The target was a PPOX class F420-dependent oxidoreductase. Its site comprised a helical stretch rich in methionine and leucine, together with neighbouring strands and loops bearing charged and aromatic side chains.

Target sequence: MELSRDALAQFLNQKYINLETYKKSGQAVHTPVWFVQDNGVIYVRTDKNSGKVKRVRNNPHVRTMPCDLRGRPKGEWINGTIQIAKDYESQQANQLLNQKYGLRGKMLGIMYKLRKIEFVVLSIHFSADETSRR

The starting design was a helical minibinder of 89 residues: SEEDDERDDRILEEELRDLRADEIARDRELYRRVRRFNRAWVRLYREAAGREGGSEREVLDFIVVLARKFVEIYESGGREALLRFVERP

Folding the sequences together gives this model.
Amino acid sequence: MELSRDALAQFLNQKYINLETYKKSGQAVHTPVWFVQDNGVIYVRTDKNSGKVKRVRNNPHVRTMPCDLRGRPKGEWINGTIQIAKDYESQQANQLLNQKYGLRGKMLGIMYKLRKIEFVVLSIHFSADETSRR
Amino acid sequence: SEEDDERDDRILEEELRDLRADEIARDRELYRRVRRFNRAWVRLYREAAGREGGSEREVLDFIVVLARKFVEIYESGGREALLRFVERP
Repeated sequence: MELSRDALAQFLNQKYINLETYKKSGQAVHTPVWFVQDNGVIYVRTDKNSGKVKRVRNNPHVRTMPCDLRGRPKGEWINGTIQIAKDYESQQANQLLNQKYGLRGKMLGIMYKLRKIEFVVLSIHFSADETSRR
Repeated sequence: SEEDDERDDRILEEELRDLRADEIARDRELYRRVRRFNRAWVRLYREAAGREGGSEREVLDFIVVLARKFVEIYESGGREALLRFVERP
């Protein structure tokens, strides 16, 4: 893989990423989220009807970096392209997310189901040019 | 316990402040309902975590995630949307 060690390695052993998405106006919105990485793809599970999903349907270009629980930087921004994950990817990502976040993830899932919140999985893809060492 | 509730409330208040969502905390009726909802779910989480050997650090992370959801709902649908979300624990 030609990807920079710094670009993707920074997501190892991290609990949160800050996801930068954009309004139609071009204004950036930052959202700290739980995530998993599998084979160089980052997966995020979120409310299907959330603002972040609406924004990425309109503009799939995003930036992300690792952050702490309060959104404070723990790495550097990298550019990516985000999309709604396919059914196969979503099932696998959900399993990985449940493993990573354990009881917290399960309890939030139950709460969201009781509040009739539907989940969707987003996949974030990175190219070698977007993760370049330059 | 009552001591746990007070600690959990302080964490919630700090997170709302850090997220620049002071309006939620200053709205006494809204905050009372948000706090009640938060306490109920955190108590359930703490009970379940105790059975699995969980830690208070994991409780902290759970409160932070809840607080972010409260702010997200408030920003997207205002006071009424958040009231509906927390109406029953």

All structures and binding outcomes here were computed, not measured. Each variant was made from, and compared with, the best design so far, called the baseline.

## Variant 1: p.Glu14Trp and p.Asp61Gln

When p.Glu14Trp and p.Asp61Gln were introduced, predicted binding weakened greatly. Binder Glu14, in helix 1, had only grazed target Arg70, whereas Asp61, in helix 4, had formed salt bridges with target Lys15 and Arg104. The variant could not be placed reliably and was discarded. Loss of the Asp61 charge was a plausible cause, although the pairing left this unresolved.

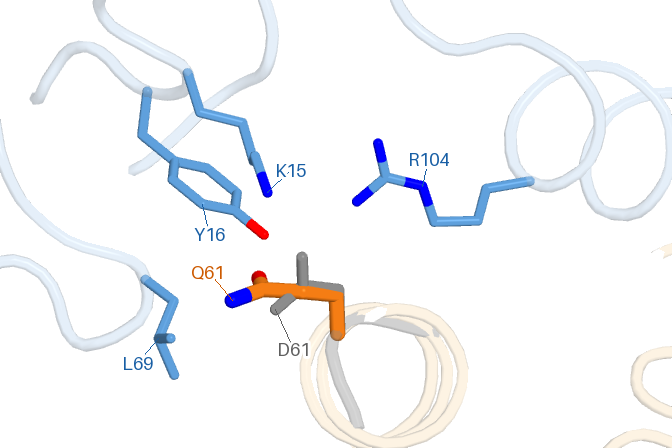
Mutation p.Asp61Gln, overlaid on the baseline pose, with the old side chain gray, the new one orange, and target Lys15, Tyr16, Leu69 and Arg104 blue. In every panel, a dashed line is a polar contact in that particular model; the description keeps to bonds found in a majority of the models.

## Variant 2: p.Leu66Val

Engineered into the baseline, p.Leu66Val tightened modelled binding and was carried forward. Valine, like leucine, packed from helix 4 against target Met111, and binder Glu58 gained contact with target Arg104. The shorter hydrophobic side chain may have let the helix settle more comfortably.

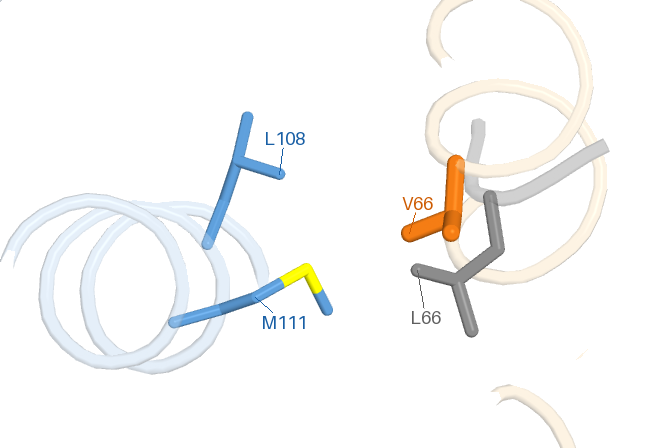
Mutation p.Leu66Val beside target Leu108 and Met111.

## Variant 3: p.Ala25Leu and p.Glu87Arg

For p.Ala25Leu with p.Glu87Arg, predicted affinity was higher, and both joined the baseline. Position 25, in helix 2, had no lasting target contact with either side chain. Loop residue 87 kept its backbone hydrogen bond to target Arg115. These contacts did not explain the gain, and neither mutation could be credited alone.

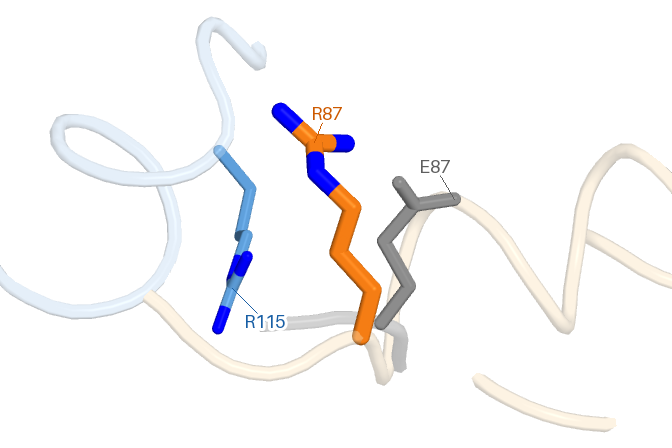
Mutation p.Glu87Arg beside target Arg115.

## Variant 4: p.Phe37Glu and p.Trp41His

Introducing p.Phe37Glu and p.Trp41His weakened computed binding severely. In helix 3, Phe37 had rested on target Met111, while Trp41 had spanned target Met107, Ile110, Met111 and Leu114. No dependable arrangement emerged afterwards, probably because a carboxylate and a smaller, polar ring were poor partners for this greasy surface. Neither was kept.

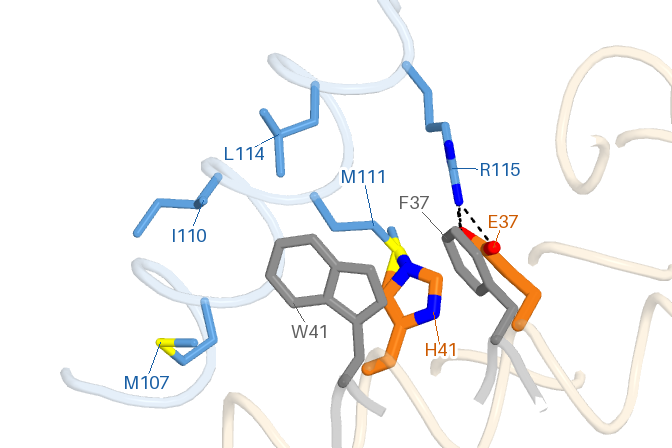
Mutations p.Phe37Glu and p.Trp41His with target Met107, Ile110, Met111 and Leu114.

## Variant 5: p.Arg68Tyr and p.Lys69Val

Built into helix 4, p.Arg68Tyr and p.Lys69Val loosened predicted binding and were dropped. Tyr68 still lay against target Pro32 but lacked arginine's hydrogen bond to the backbone of target Leu69. Binder Val69 retained contact with target Tyr112 but lost lysine's salt bridge to target Asp47. Binder Phe62 and Val66 also left target Met111. The remaining packing apparently could not compensate.

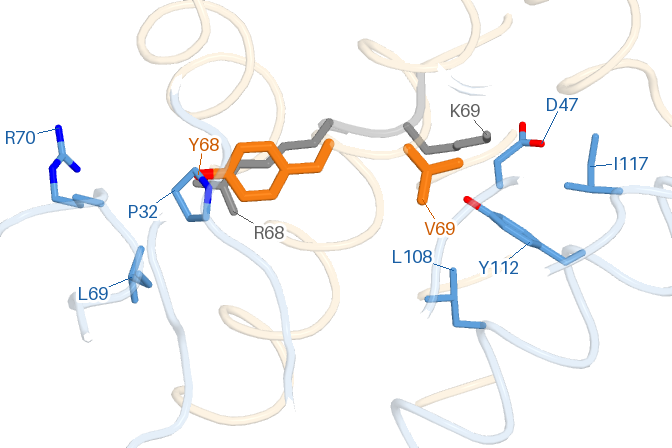
Mutations p.Arg68Tyr and p.Lys69Val with target Pro32, Asp47, Leu69 and Tyr112.

## Variant 6: p.Asp18Gln

For p.Asp18Gln, modelled binding was about steady, and the baseline stood. In helix 1, a salt bridge to target Arg70 gave way to a hydrogen bond and packing with the same residue. A neutral polar partner thus seemed sufficient for this arginine.

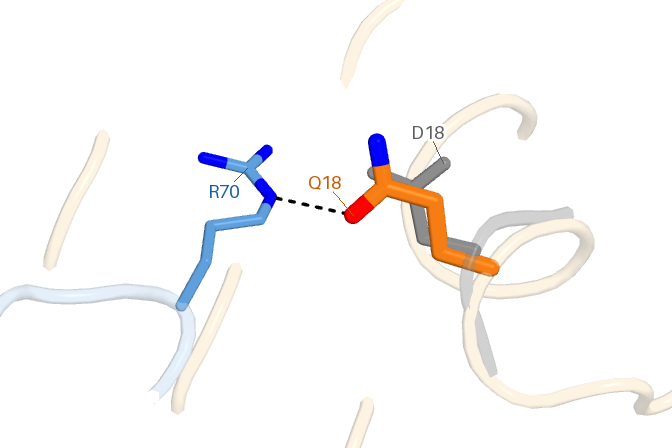
Mutation p.Asp18Gln beside target Arg70.

## Variant 7: p.Phe62Asp

When p.Phe62Asp was introduced, predicted binding weakened sharply. The helix 4 phenylalanine had packed against target Arg104, Met107 and Met111, but aspartate held no stable contact. The binder shifted, separating its Trp41 from target Ile110 and Leu114, and its Ala48 from target Leu103. The cost of burying a charge likely disturbed the wider patch, and Phe62 was retained.

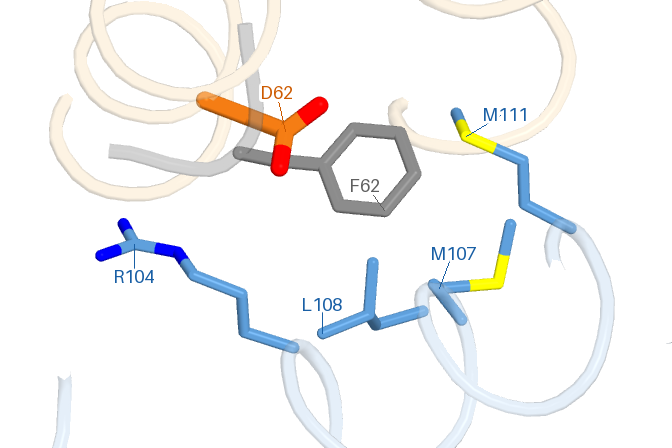
Mutation p.Phe62Asp with target Arg104, Met107, Leu108 and Met111.

## Variant 8: p.Asp18Val and p.Ala49Leu

Engineered together, p.Asp18Val and p.Ala49Leu loosened computed binding and were set aside. Val18 lost the salt bridge and scarcely reached target Arg70. Leu49, in helix 3, packed against target Leu103, which alanine had only brushed. Binder Phe62 and Phe85 gained packing, while Glu58 and Glu72 lost some. Depriving Arg70 of a polar partner may have outweighed the gains, but neither mutation was tested alone.

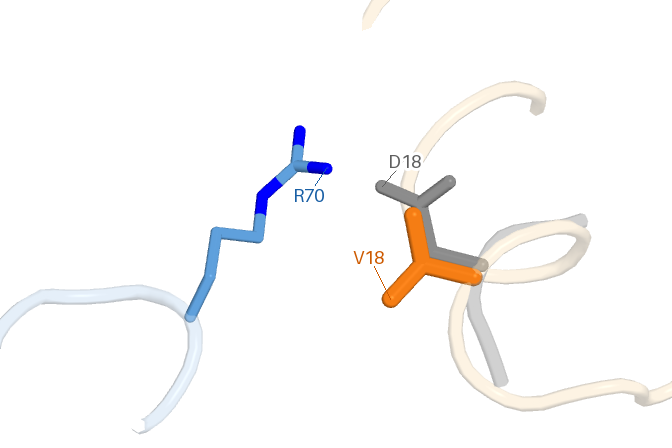
Mutation p.Asp18Val beside target Arg70.

## Variant 9: p.Phe37Trp

For p.Phe37Trp, predicted affinity was much lower, so phenylalanine stayed. The original ring had lain on target Met111, whereas the indole met target Arg115 instead. Aromatic character alone appeared insufficient, perhaps because the larger ring did not fit against the methionine.

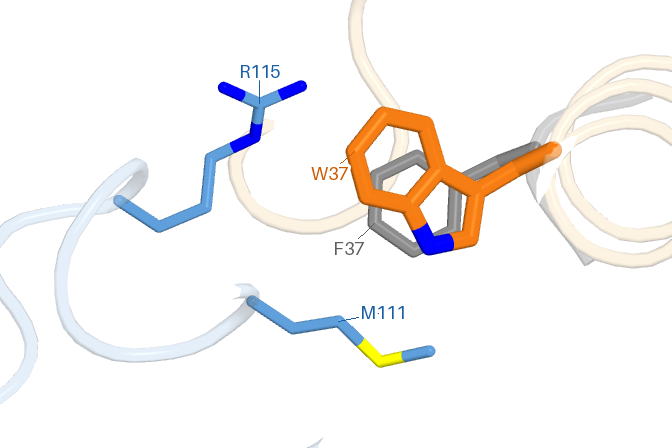
Mutation p.Phe37Trp with target Met111 and Arg115.

## Variant 10: p.Asp61Gln

Introduced alone, p.Asp61Gln greatly weakened modelled binding and was rejected. In this baseline, Asp61 had packed against and hydrogen-bonded to target Tyr16 and Trp34, besides forming a salt bridge with target Arg104. Glutamine managed only packing and a hydrogen bond with Arg104, and binder Glu58, Leu60 and Phe62 lost contacts. The compact carboxylate seemed to organize a network that a longer, neutral amide could not, consistent with the first variant.

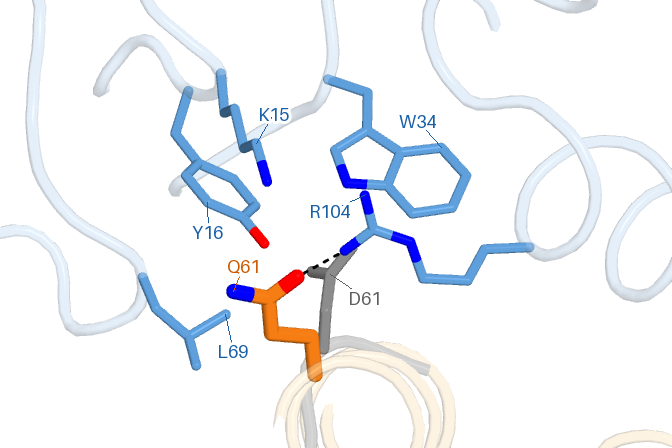
Mutation p.Asp61Gln with target Lys15, Tyr16, Trp34 and Arg104.

## Variant 11: p.Arg68Phe and p.Arg87Lys

Placed in the baseline, p.Arg68Phe and p.Arg87Lys loosened predicted binding and were not adopted. Lys87 preserved the backbone hydrogen bond to target Arg115. Phe68 kept contact with target Pro32 but lost the bond to the target Leu69 backbone, and binder Phe62 left target Met111. The resemblance to the Tyr68 variant implicated position 68 without isolating it.

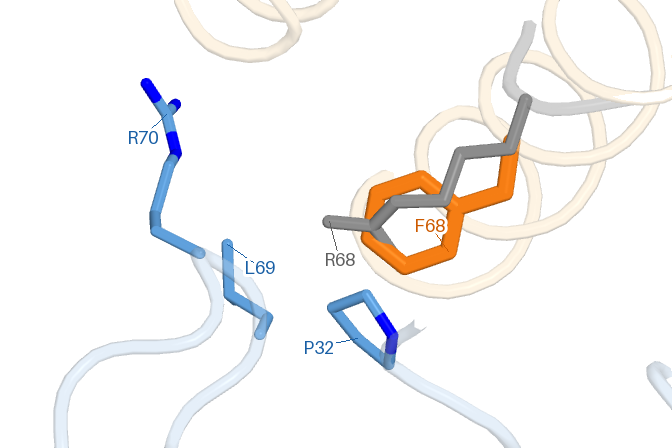
Mutation p.Arg68Phe with target Pro32, Leu69 and Arg70.

## Variant 12: p.Arg68Asp

For p.Arg68Asp, computed affinity was far lower, and arginine remained. Aspartate lost both the packing against target Pro32 and the hydrogen bond to target Leu69. Binder Glu58 and Leu60 also disengaged, and Asp61 lost its bond to target Tyr16. The position appeared to need reach and a well-placed hydrogen-bond donor, and the short acid offered neither.

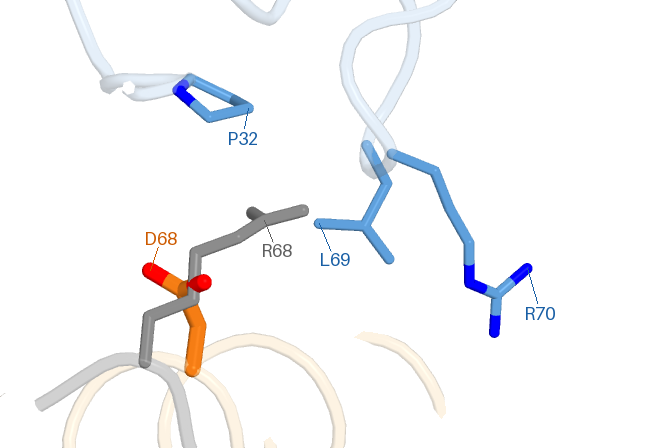
Mutation p.Arg68Asp with target Pro32, Leu69 and Arg70.

## Variant 13: p.Lys69Asp

When p.Lys69Asp was introduced, predicted binding weakened, leaving the baseline unchanged. Aspartate kept lysine's packing against target Tyr112 and added a hydrogen bond to it, but forfeited the salt bridge to target Asp47. Binder Phe62 traded target Met111 for Leu108, and binder Phe85 reached Tyr112. As with valine here, losing the positive charge opposite Asp47 was a likely cost.

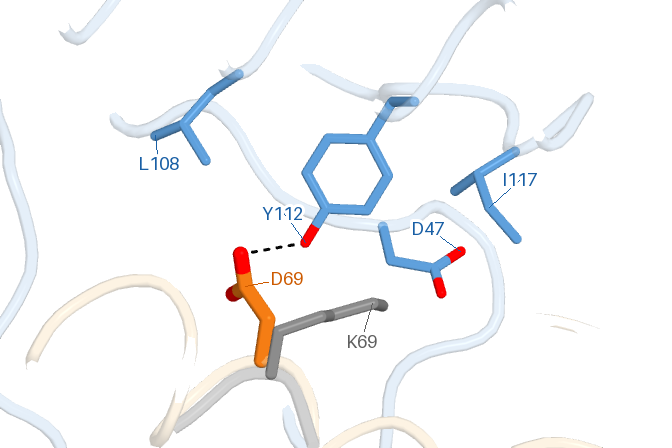
Mutation p.Lys69Asp with target Asp47, Leu108, Tyr112 and Ile117.

## Variant 14: p.Phe85Tyr

Engineered into helix 5, p.Phe85Tyr loosened modelled binding drastically and was discarded. Phe85 had nestled among target Met111, Arg115 and Ile117, with a backbone hydrogen bond to Arg115. The tyrosine variant yielded no trustworthy placement, so its contacts were uncertain. The added hydroxyl may have lacked room or a polar partner.

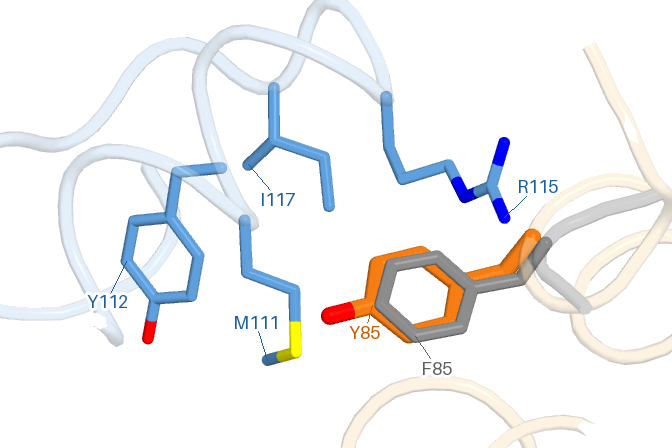
Mutation p.Phe85Tyr with target Met111, Tyr112, Arg115 and Ile117.

## Variant 15: p.Ala49Met

For p.Ala49Met, predicted affinity was higher, and the variant became the baseline. Methionine, like alanine, only skimmed target Leu103, so the benefit was probably indirect. Binder Tyr45 gained a hydrogen bond to the backbone of target Arg104, binder Glu52 formed a salt bridge with target Lys106, and binder Phe62 exchanged target Arg104 for Leu108.

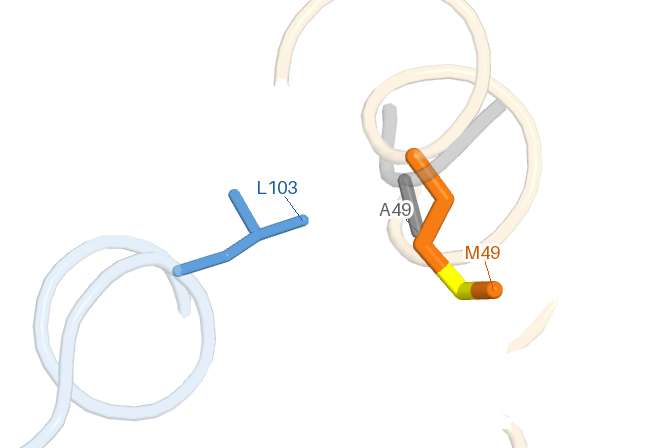
Mutation p.Ala49Met beside target Leu103.

## Variant 16: p.Ile63Gln and p.Arg87Glu

Introducing p.Ile63Gln and p.Arg87Glu greatly weakened computed binding, and neither was kept. Ile63, in helix 4, had made no persistent target contact, while Arg87 had formed a backbone hydrogen bond with target Arg115. The variant had no reliable bound structure. Because earlier designs had accommodated Glu87, a disturbance of the binder's own packing by glutamine was plausible, though unproven.

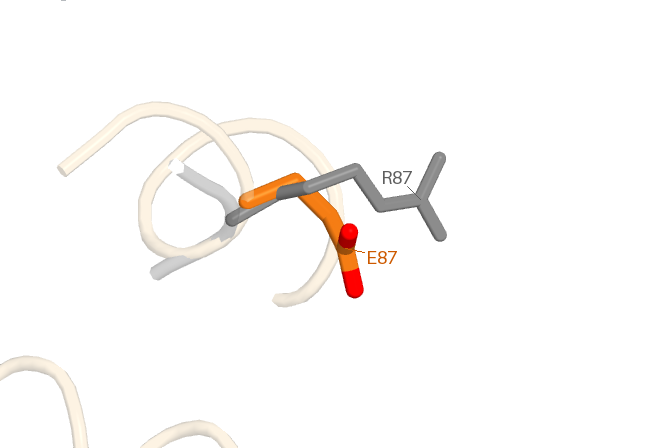
Mutation p.Arg87Glu, with no target residue near enough to be drawn.

## What the predictions favored

The best design was variant 15, carrying p.Ala25Leu, p.Ala49Met, p.Leu66Val and p.Glu87Arg. Its predicted binding was far better than that of the starting design, and its interface was modelled with confidence.

Final sequence: SEEDDERDDRILEEELRDLRADEILRDRELYRRVRRFNRAWVRLYREAMGREGGSEREVLDFIVVVARKFVEIYESGGREALLRFVRRP

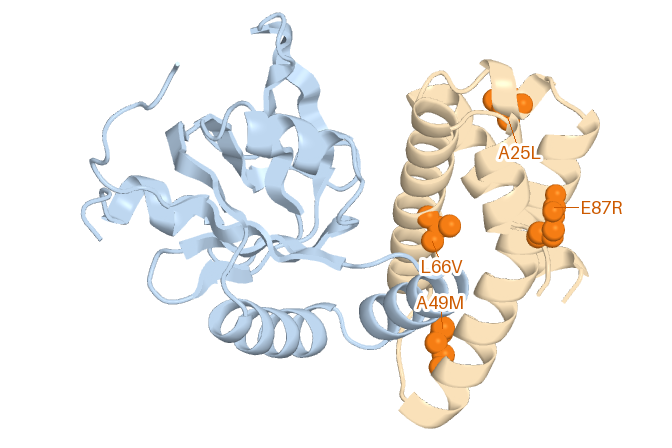
The final complex, with the target pale blue, the binder pale orange and the side chains that differ from the start as orange spheres.

The predictions favored a binder that covered the target's hydrophobic surface around Met107 and Met111 with Phe37, Trp41, Phe62 and Phe85, supported by Tyr45 and a compact valine at 66. On the polar side, they favored binder Asp61 facing target Tyr16, Trp34 and Arg104, binder Arg68 reaching target Pro32 and the Leu69 backbone, and binder Lys69 opposite target Asp47. Binder position 18 accepted aspartate or glutamine, and methionine helped at 49 despite little direct contact.

The changes to avoid were acids within the aromatic patch, larger rings at 37 or 85, a neutral amide at 61, and charge reversal at 68 or 69. Aromatic replacements at 68 and glutamine at 63 also looked unfavorable, although they were tried only alongside other mutations.